The target is a DUF3846 domain-containing protein from Dorea.

Target sequence: MKTLKITTNNEILIVDVDLNDYKSIKKELGGYAESVLTGVMHEYFKTSVLMLVDEEGLIKNLPINVVASHFYGYQIHGQVIAGDVIFAISLGENMTGFGERDSEQWMDKMLRDFPVLRRSRSNDSK

Starting minibinder: SERRRISLLRSIRVITEWIEGLEEELKEMEARGDDSEEAKEDRKDLAHFKRSLKRDKKALAELEAQ

Predicted structure:
């Protein structure tokens, strides 16, 4: 299941994660996931897109994720996201990825909208 | 407030399903005497999700009581 990941090093990449398996999500993030859905994200994606984040990222002193913090609404409430994040589409009680083609399209758009981001060599290239 | 309530309900449902799956998996592991690192990790995950479920249910109750 292909979807997008943004790292604390401002890399954007396509990853293969089973979004209905918490073990797969935990492995990708390095911790227990919390789902985040904000007005900023709704305005950007126009769909029910969730950001999955390490729920203990701040406690673990993980690096701040600048782009994820923007999607969280930092400019409104001053709170930040620490750690890597992955994006998912909410389908009622289930989650799915963007899929490979939509992941590529969103990645290209985010690279234009967030100049700090760079494409990672390791995304879906094998 | 309505967005938060919906988020809590979704979280509770998802976590409940994960707990049920973990409990079933751990029952099978214990029946065969599995004391692997995978079994230890699953017990840790189950304990974590039980705490998360309790926290979310409390948050939902507080939100609904206003």
């Amino acid at each position: 299941m292909k979807t997008l990941k943004i790292t604390t090093n401002n890399e954007i990449l396509i990853v293969d994660v089973d979004l209905n398996d918490y073990k797969s999500i935990k492995k990708e993030l390095g911790g227990y996931a919390e789902s985040v859905l904000t007005g900023v994200m709704h305005e950007y994606f126009k769909t029910s897109v969730l950001m999955l984040v390490d729920e203990e990222g701040l406690i673990k002193n993980l690096p701040i994720n600048v782009v994820a913090s923007h999607f969280y609404g930092y400019q409104i409430h001053g709170q930040v996201i620490a750690g890597d994040v992955i994006f998912a589409i909410s389908l009622g009680e289930n989650m799915t990825g963007f899929g490979e083609r939509d992941s590529e399209q969103w990645m290209d758009k985010m690279l234009r909208d967030f100049p700090v981001l760079r494409r990672s060599r390791s995304n879906d290239s094998k | 407030s309505e967005r938060r309530r919906i988020s809590l309900l979704r979280s509770i449902r998802v976590i409940t399903e994960w707990i049920e799956g973990l409990e079933e998996e751990l029952k099978e592991m214990e029946a065969r005497g599995d004391d692997s690192e995978e079994a230890k990790e699953d017990r840790k995950d189950l304990a974590h999700f039980k705490r998360s479920l309790k926290r979310d249910k409390k948050a939902l109750a507080e939100l609904e009581a206003q």

Nothing here is measured: every structure and every outcome is a computed prediction.

Is the binder's R10M variant a predicted gain or loss for binding?

Prediction: Seemingly neither. On binder helix 1, methionine rests against target L50 just as arginine does, and binder R3 picks up target L37. The starting design remains the baseline, the best design so far, which changes only when a variant beats it.

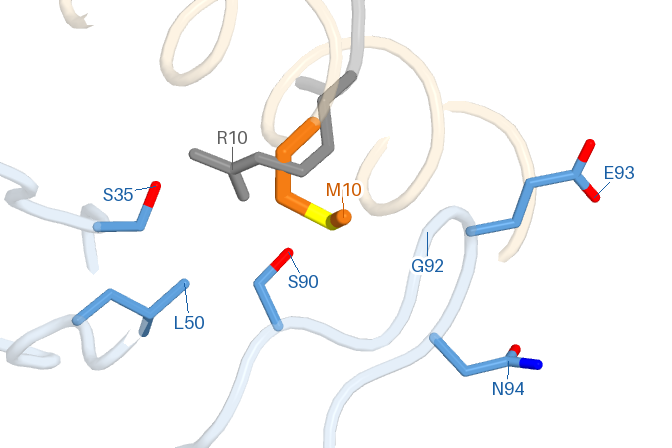
R10M near target L50, S90 and E93, with the old side chain gray, the new one orange and target residues blue. Only one of the repeated predictions is pictured each time, with dashes for its possible hydrogen bonds; some don't hold up in repeat predictions, and the text doesn't count them.

Is the V14I, E41D variant expected to bind more tightly than the baseline?

Prediction: No, about as tightly. The binder's larger I14 reaches target M95, while its shorter D41, on helix 2, gives up a salt bridge to target K26. The effects may cancel, and neither mutation is kept.

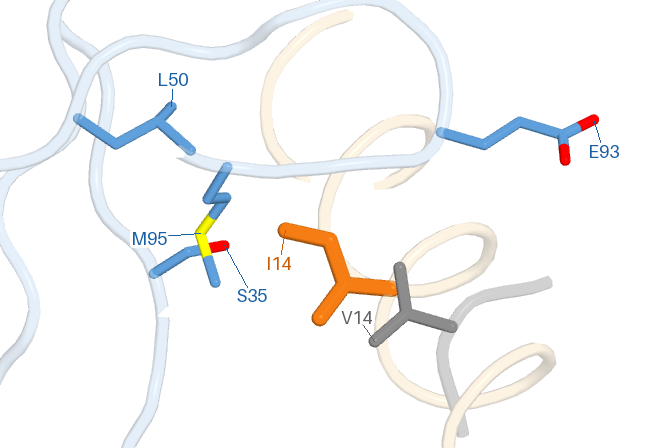
V14I beside target E93 and M95.

Should we expect the E38Q, H48M variant to keep, gain or lose binding?

Prediction: Likely to lose a great deal. Binder E38 only grazes target K23, while binder H48 lies against target Y32 and hydrogen-bonds to target E55. The variant cannot be placed reliably. Losing that bond is a plausible cause, though the mutations are not separated.

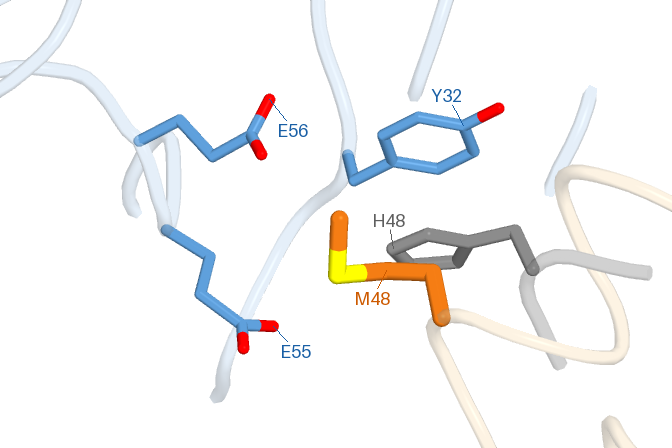
H48M beside target Y32 and E55.

Does D45Q match, exceed or fall short of the baseline's predicted binding?

Prediction: Falls far short. Binder D45, on helix 2, hydrogen-bonds to target Y22 and Y32 and forms a salt bridge with target K26. Glutamine, longer and uncharged, probably fits this network poorly, and no convincing complex emerges.

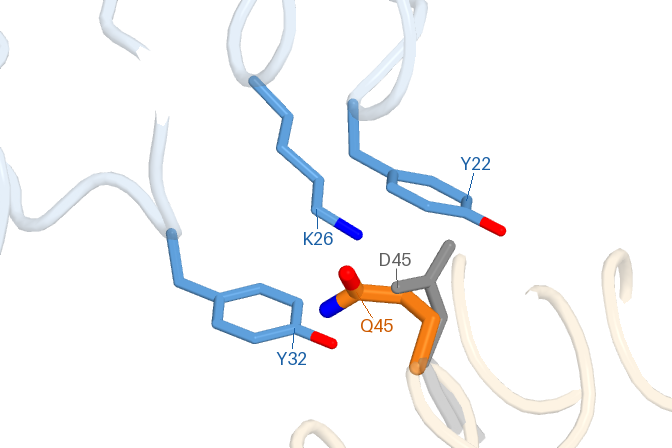
D45Q laid onto the earlier design's pose, with target Y22, K26 and Y32.

Would you call the S7A, K50A variant a gain or a loss?

Prediction: Seemingly a wash. Neither binder position, one on each helix, holds a lasting target contact before or after mutation.

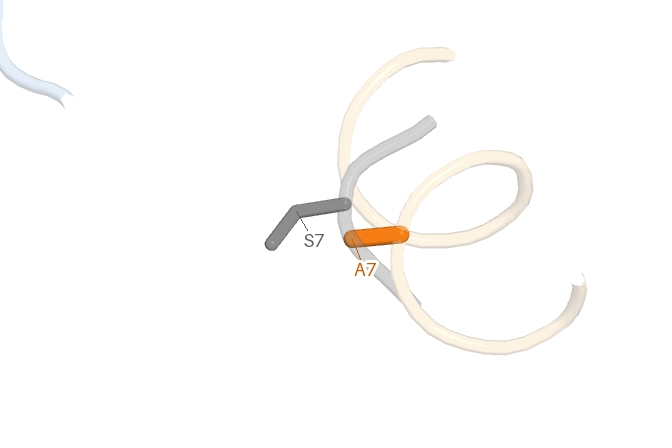
S7A, with no target residue close enough to draw.

Does the R3M variant bind more tightly than the baseline when modelled?

Prediction: No, about as tightly. Early in binder helix 1, arginine brushes target L37 and methionine settles against it. That hydrophobic contact apparently adds little here.

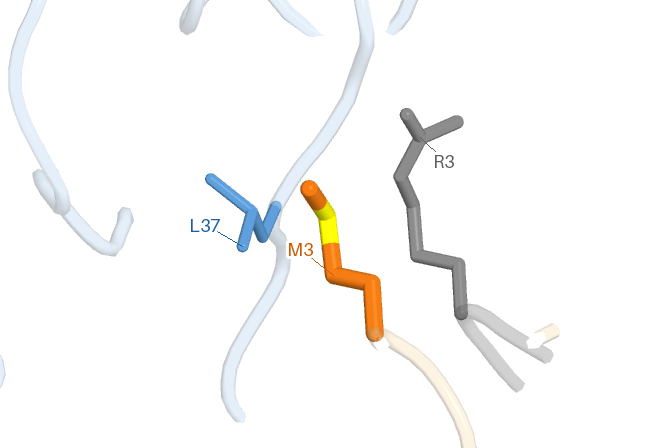
R3M next to target L37.

Is the D45N variant expected to keep, gain or lose binding?

Prediction: Likely to lose binding. Asparagine matches aspartate's size but cannot form the salt bridge to target K26, and the binder's placement becomes uncertain. With D45Q, this suggests the charge matters.

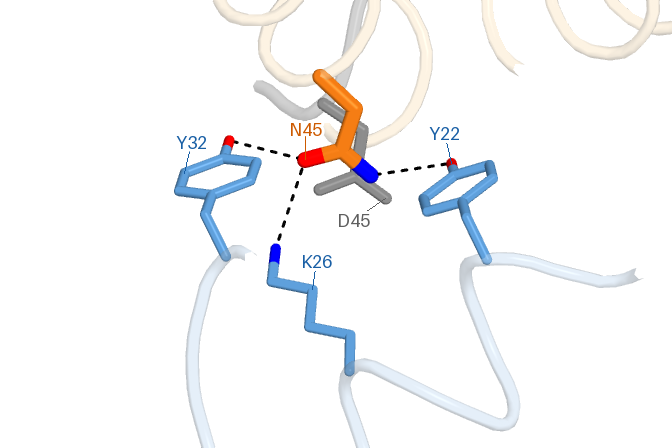
D45N among target Y22, K26 and Y32.

Does the R10W, H48M variant match, exceed or fall short of the baseline?

Prediction: Falls far short. A bulky ring replaces the arginine against target L50, the histidine that bonds to target E55 is gone, and no trustworthy complex forms. Both H48M variants fare badly, which casts suspicion on that mutation without isolating it.

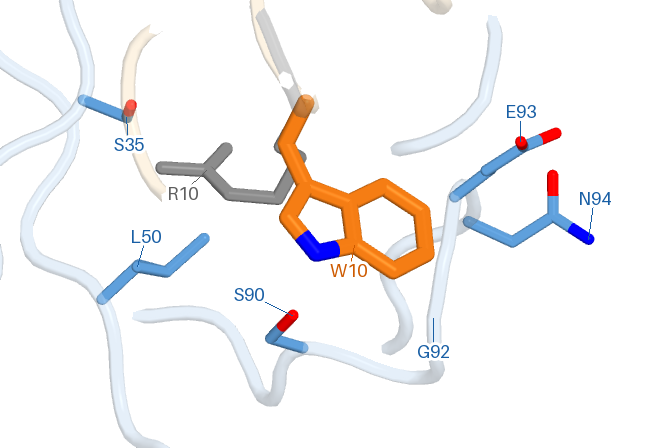
R10W laid onto the earlier design's pose, near target L50 and S90.

Is the D45E, F49Y variant a computed gain or loss for binding?

Prediction: Seemingly a loss. Glutamate keeps the charge but lengthens the side chain, and tyrosine adds a hydroxyl to a ring that sits against target Y22 and Y32. Either could crowd this patch, but no dependable structure shows it.

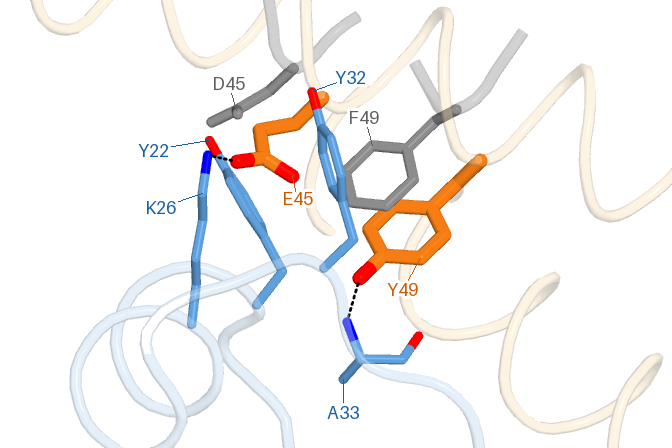
D45E and F49Y with target Y22, K26 and Y32.

Is the E25K, E41R variant predicted to bind more tightly than the baseline?

Prediction: No, less tightly. Binder E25 and E41 pair with target K23 and K26, respectively. Reversing both charges presumably turns attraction into repulsion, and the variant finds no clear way to dock.

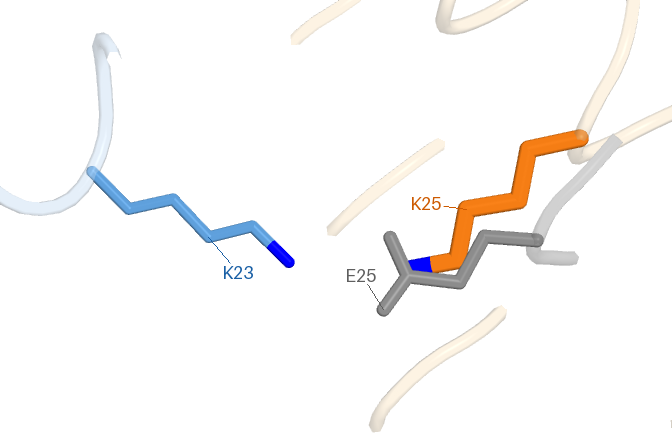
E25K beside target K23.

Should we expect the S7D, R10E variant to keep, gain or lose binding?

Prediction: Likely to gain. Unlike serine, binder D7 hydrogen-bonds to the backbone of target L37. Binder E10 still touches target L50, adds L37 and hydrogen-bonds to target S90, while binder R13 gains bonds to target S90 and the G92 backbone. Either mutation may be responsible, and both enter the baseline.

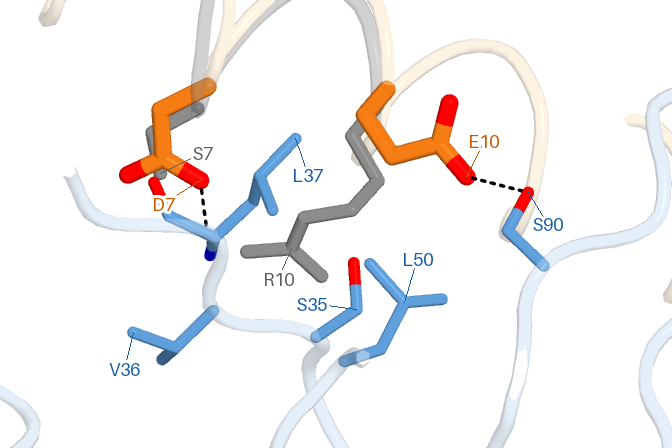
S7D and R10E near target L37, L50 and S90, with the old binder laid onto the new pose.

Does the R3M, E17R variant match, exceed or fall short of this baseline?

Prediction: Far exceeds it. Where binder R3 meets only target G39, methionine spreads across target L37, T38, G39 and H42. Binder R17 hydrogen-bonds to target N94 and replaces a negative charge near target E93. Binder R13 loses its new hydrogen bonds, and binder L22 leaves target Y22. R3M alone is neutral in the starting design, so the gain may reflect E17R, the changed surroundings or both. Both mutations are kept.

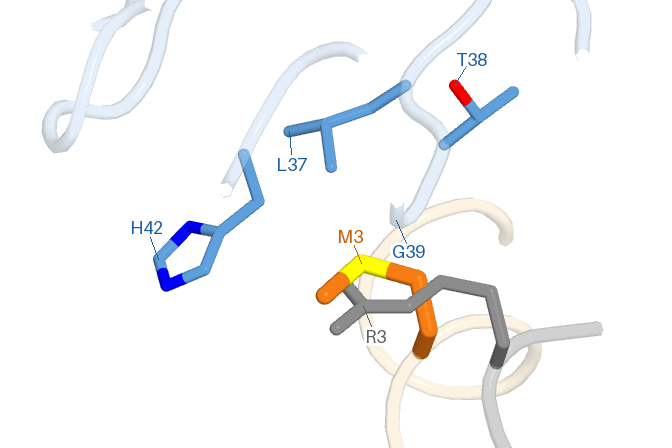
R3M with target L37, T38, G39 and H42.

Is the D7Y variant a predicted gain or loss for binding?

Prediction: Seemingly a loss. Tyrosine hydrogen-bonds to target E34 and the S35 backbone and leans on target V36, but gives up the target L37 backbone bond. The contacts alone do not explain the result, though that one bond may be worth more.

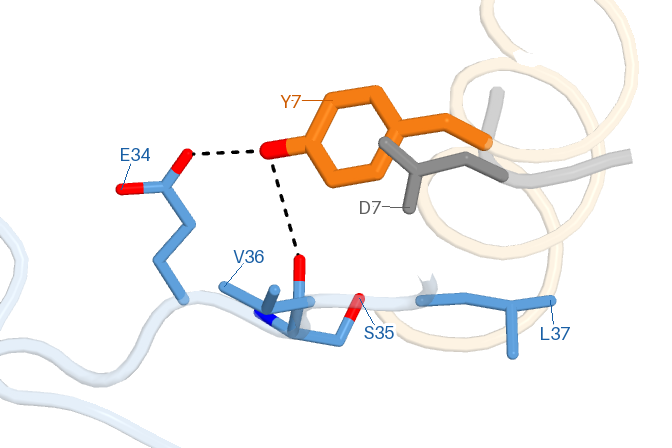
D7Y beside target E34, S35, V36 and L37.

Is the M3S, W18K variant expected to bind more tightly than the baseline?

Prediction: No, far less tightly. Serine abandons methionine's patch. Binder W18 nestles among target Y22, I25, A33 and M95, whereas lysine keeps only Y22. The binder shifts, and its D7 and E10 lose their hydrogen bonds. Removing two hydrophobic anchors together is the likely cause.

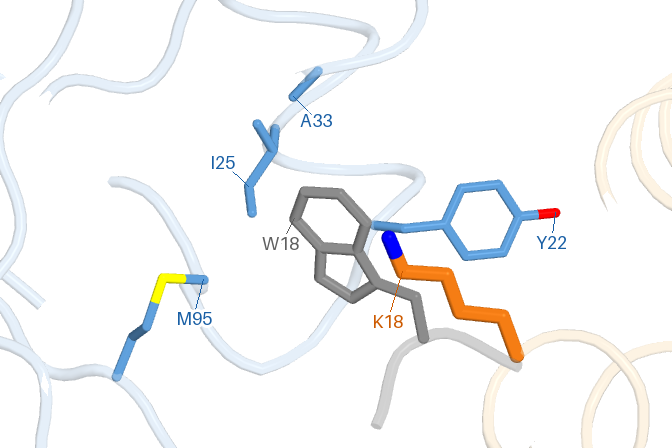
W18K among target Y22, I25, A33 and M95.

Is the R17I variant expected to keep, gain or lose binding?

Prediction: Likely to gain. Isoleucine trades the hydrogen bond to target N94 for packing across target N20, E93, N94 and M95. Binder W18 also reaches target L52 and bonds to the target L19 backbone. Snug packing seems to suit these loops, and R17I joins the baseline.

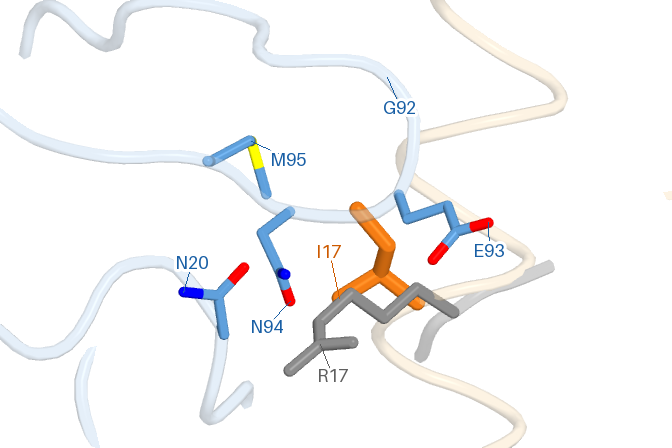
R17I with target N20, E93, N94 and M95.

Does the M3E, V14D variant match, exceed or fall short of the baseline?

Prediction: Falls far short. Binder E3 bonds to the target G39 backbone but loses target L37 and H42. Valine lies against target S35 and M95, while aspartate hardly reaches M95. Binder D7 also loses its backbone bond, and binder I17 leaves target M95. Negative charges probably suit these largely nonpolar contacts poorly.

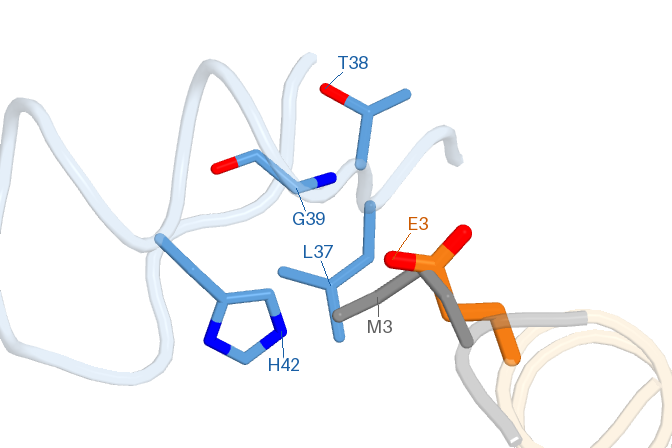
M3E with target L37, T38, G39 and H42.

The best design carries R3M, S7D, R10E and E17I, and is predicted to bind far better than the start.

Final sequence: SEMRRIDLLESIRVITIWIEGLEEELKEMEARGDDSEEAKEDRKDLAHFKRSLKRDKKALAELEAQ

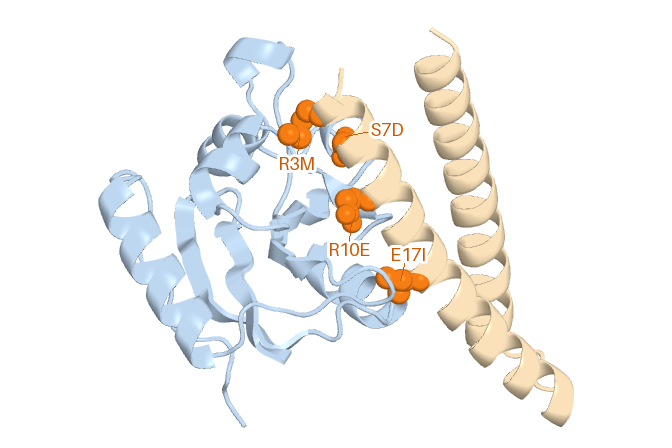
The final complex, with the target pale blue, the binder pale orange and side chains that differ from the start as orange spheres.

On binder helix 1, the predictions favor hydrophobic side chains: M3 on the target stretch from L37 to H42, V14 and I17 around target M95, and W18 among target Y22, I25, A33 and L52. Binder D7 and E10 add hydrogen bonds to the target's L37 backbone and S90.

The predictions also favor acids at binder positions 25, 38, 41 and 42, facing target K23 and K26, and specifically aspartate at 45. Binder H48 and F49 supply rings against target Y32. The changes to avoid, several seen only in pairs, are positive charges opposite the target lysines, polar or charged residues at binder positions 3, 14 and 18, tyrosine at 7, and replacement of binder D45 or H48.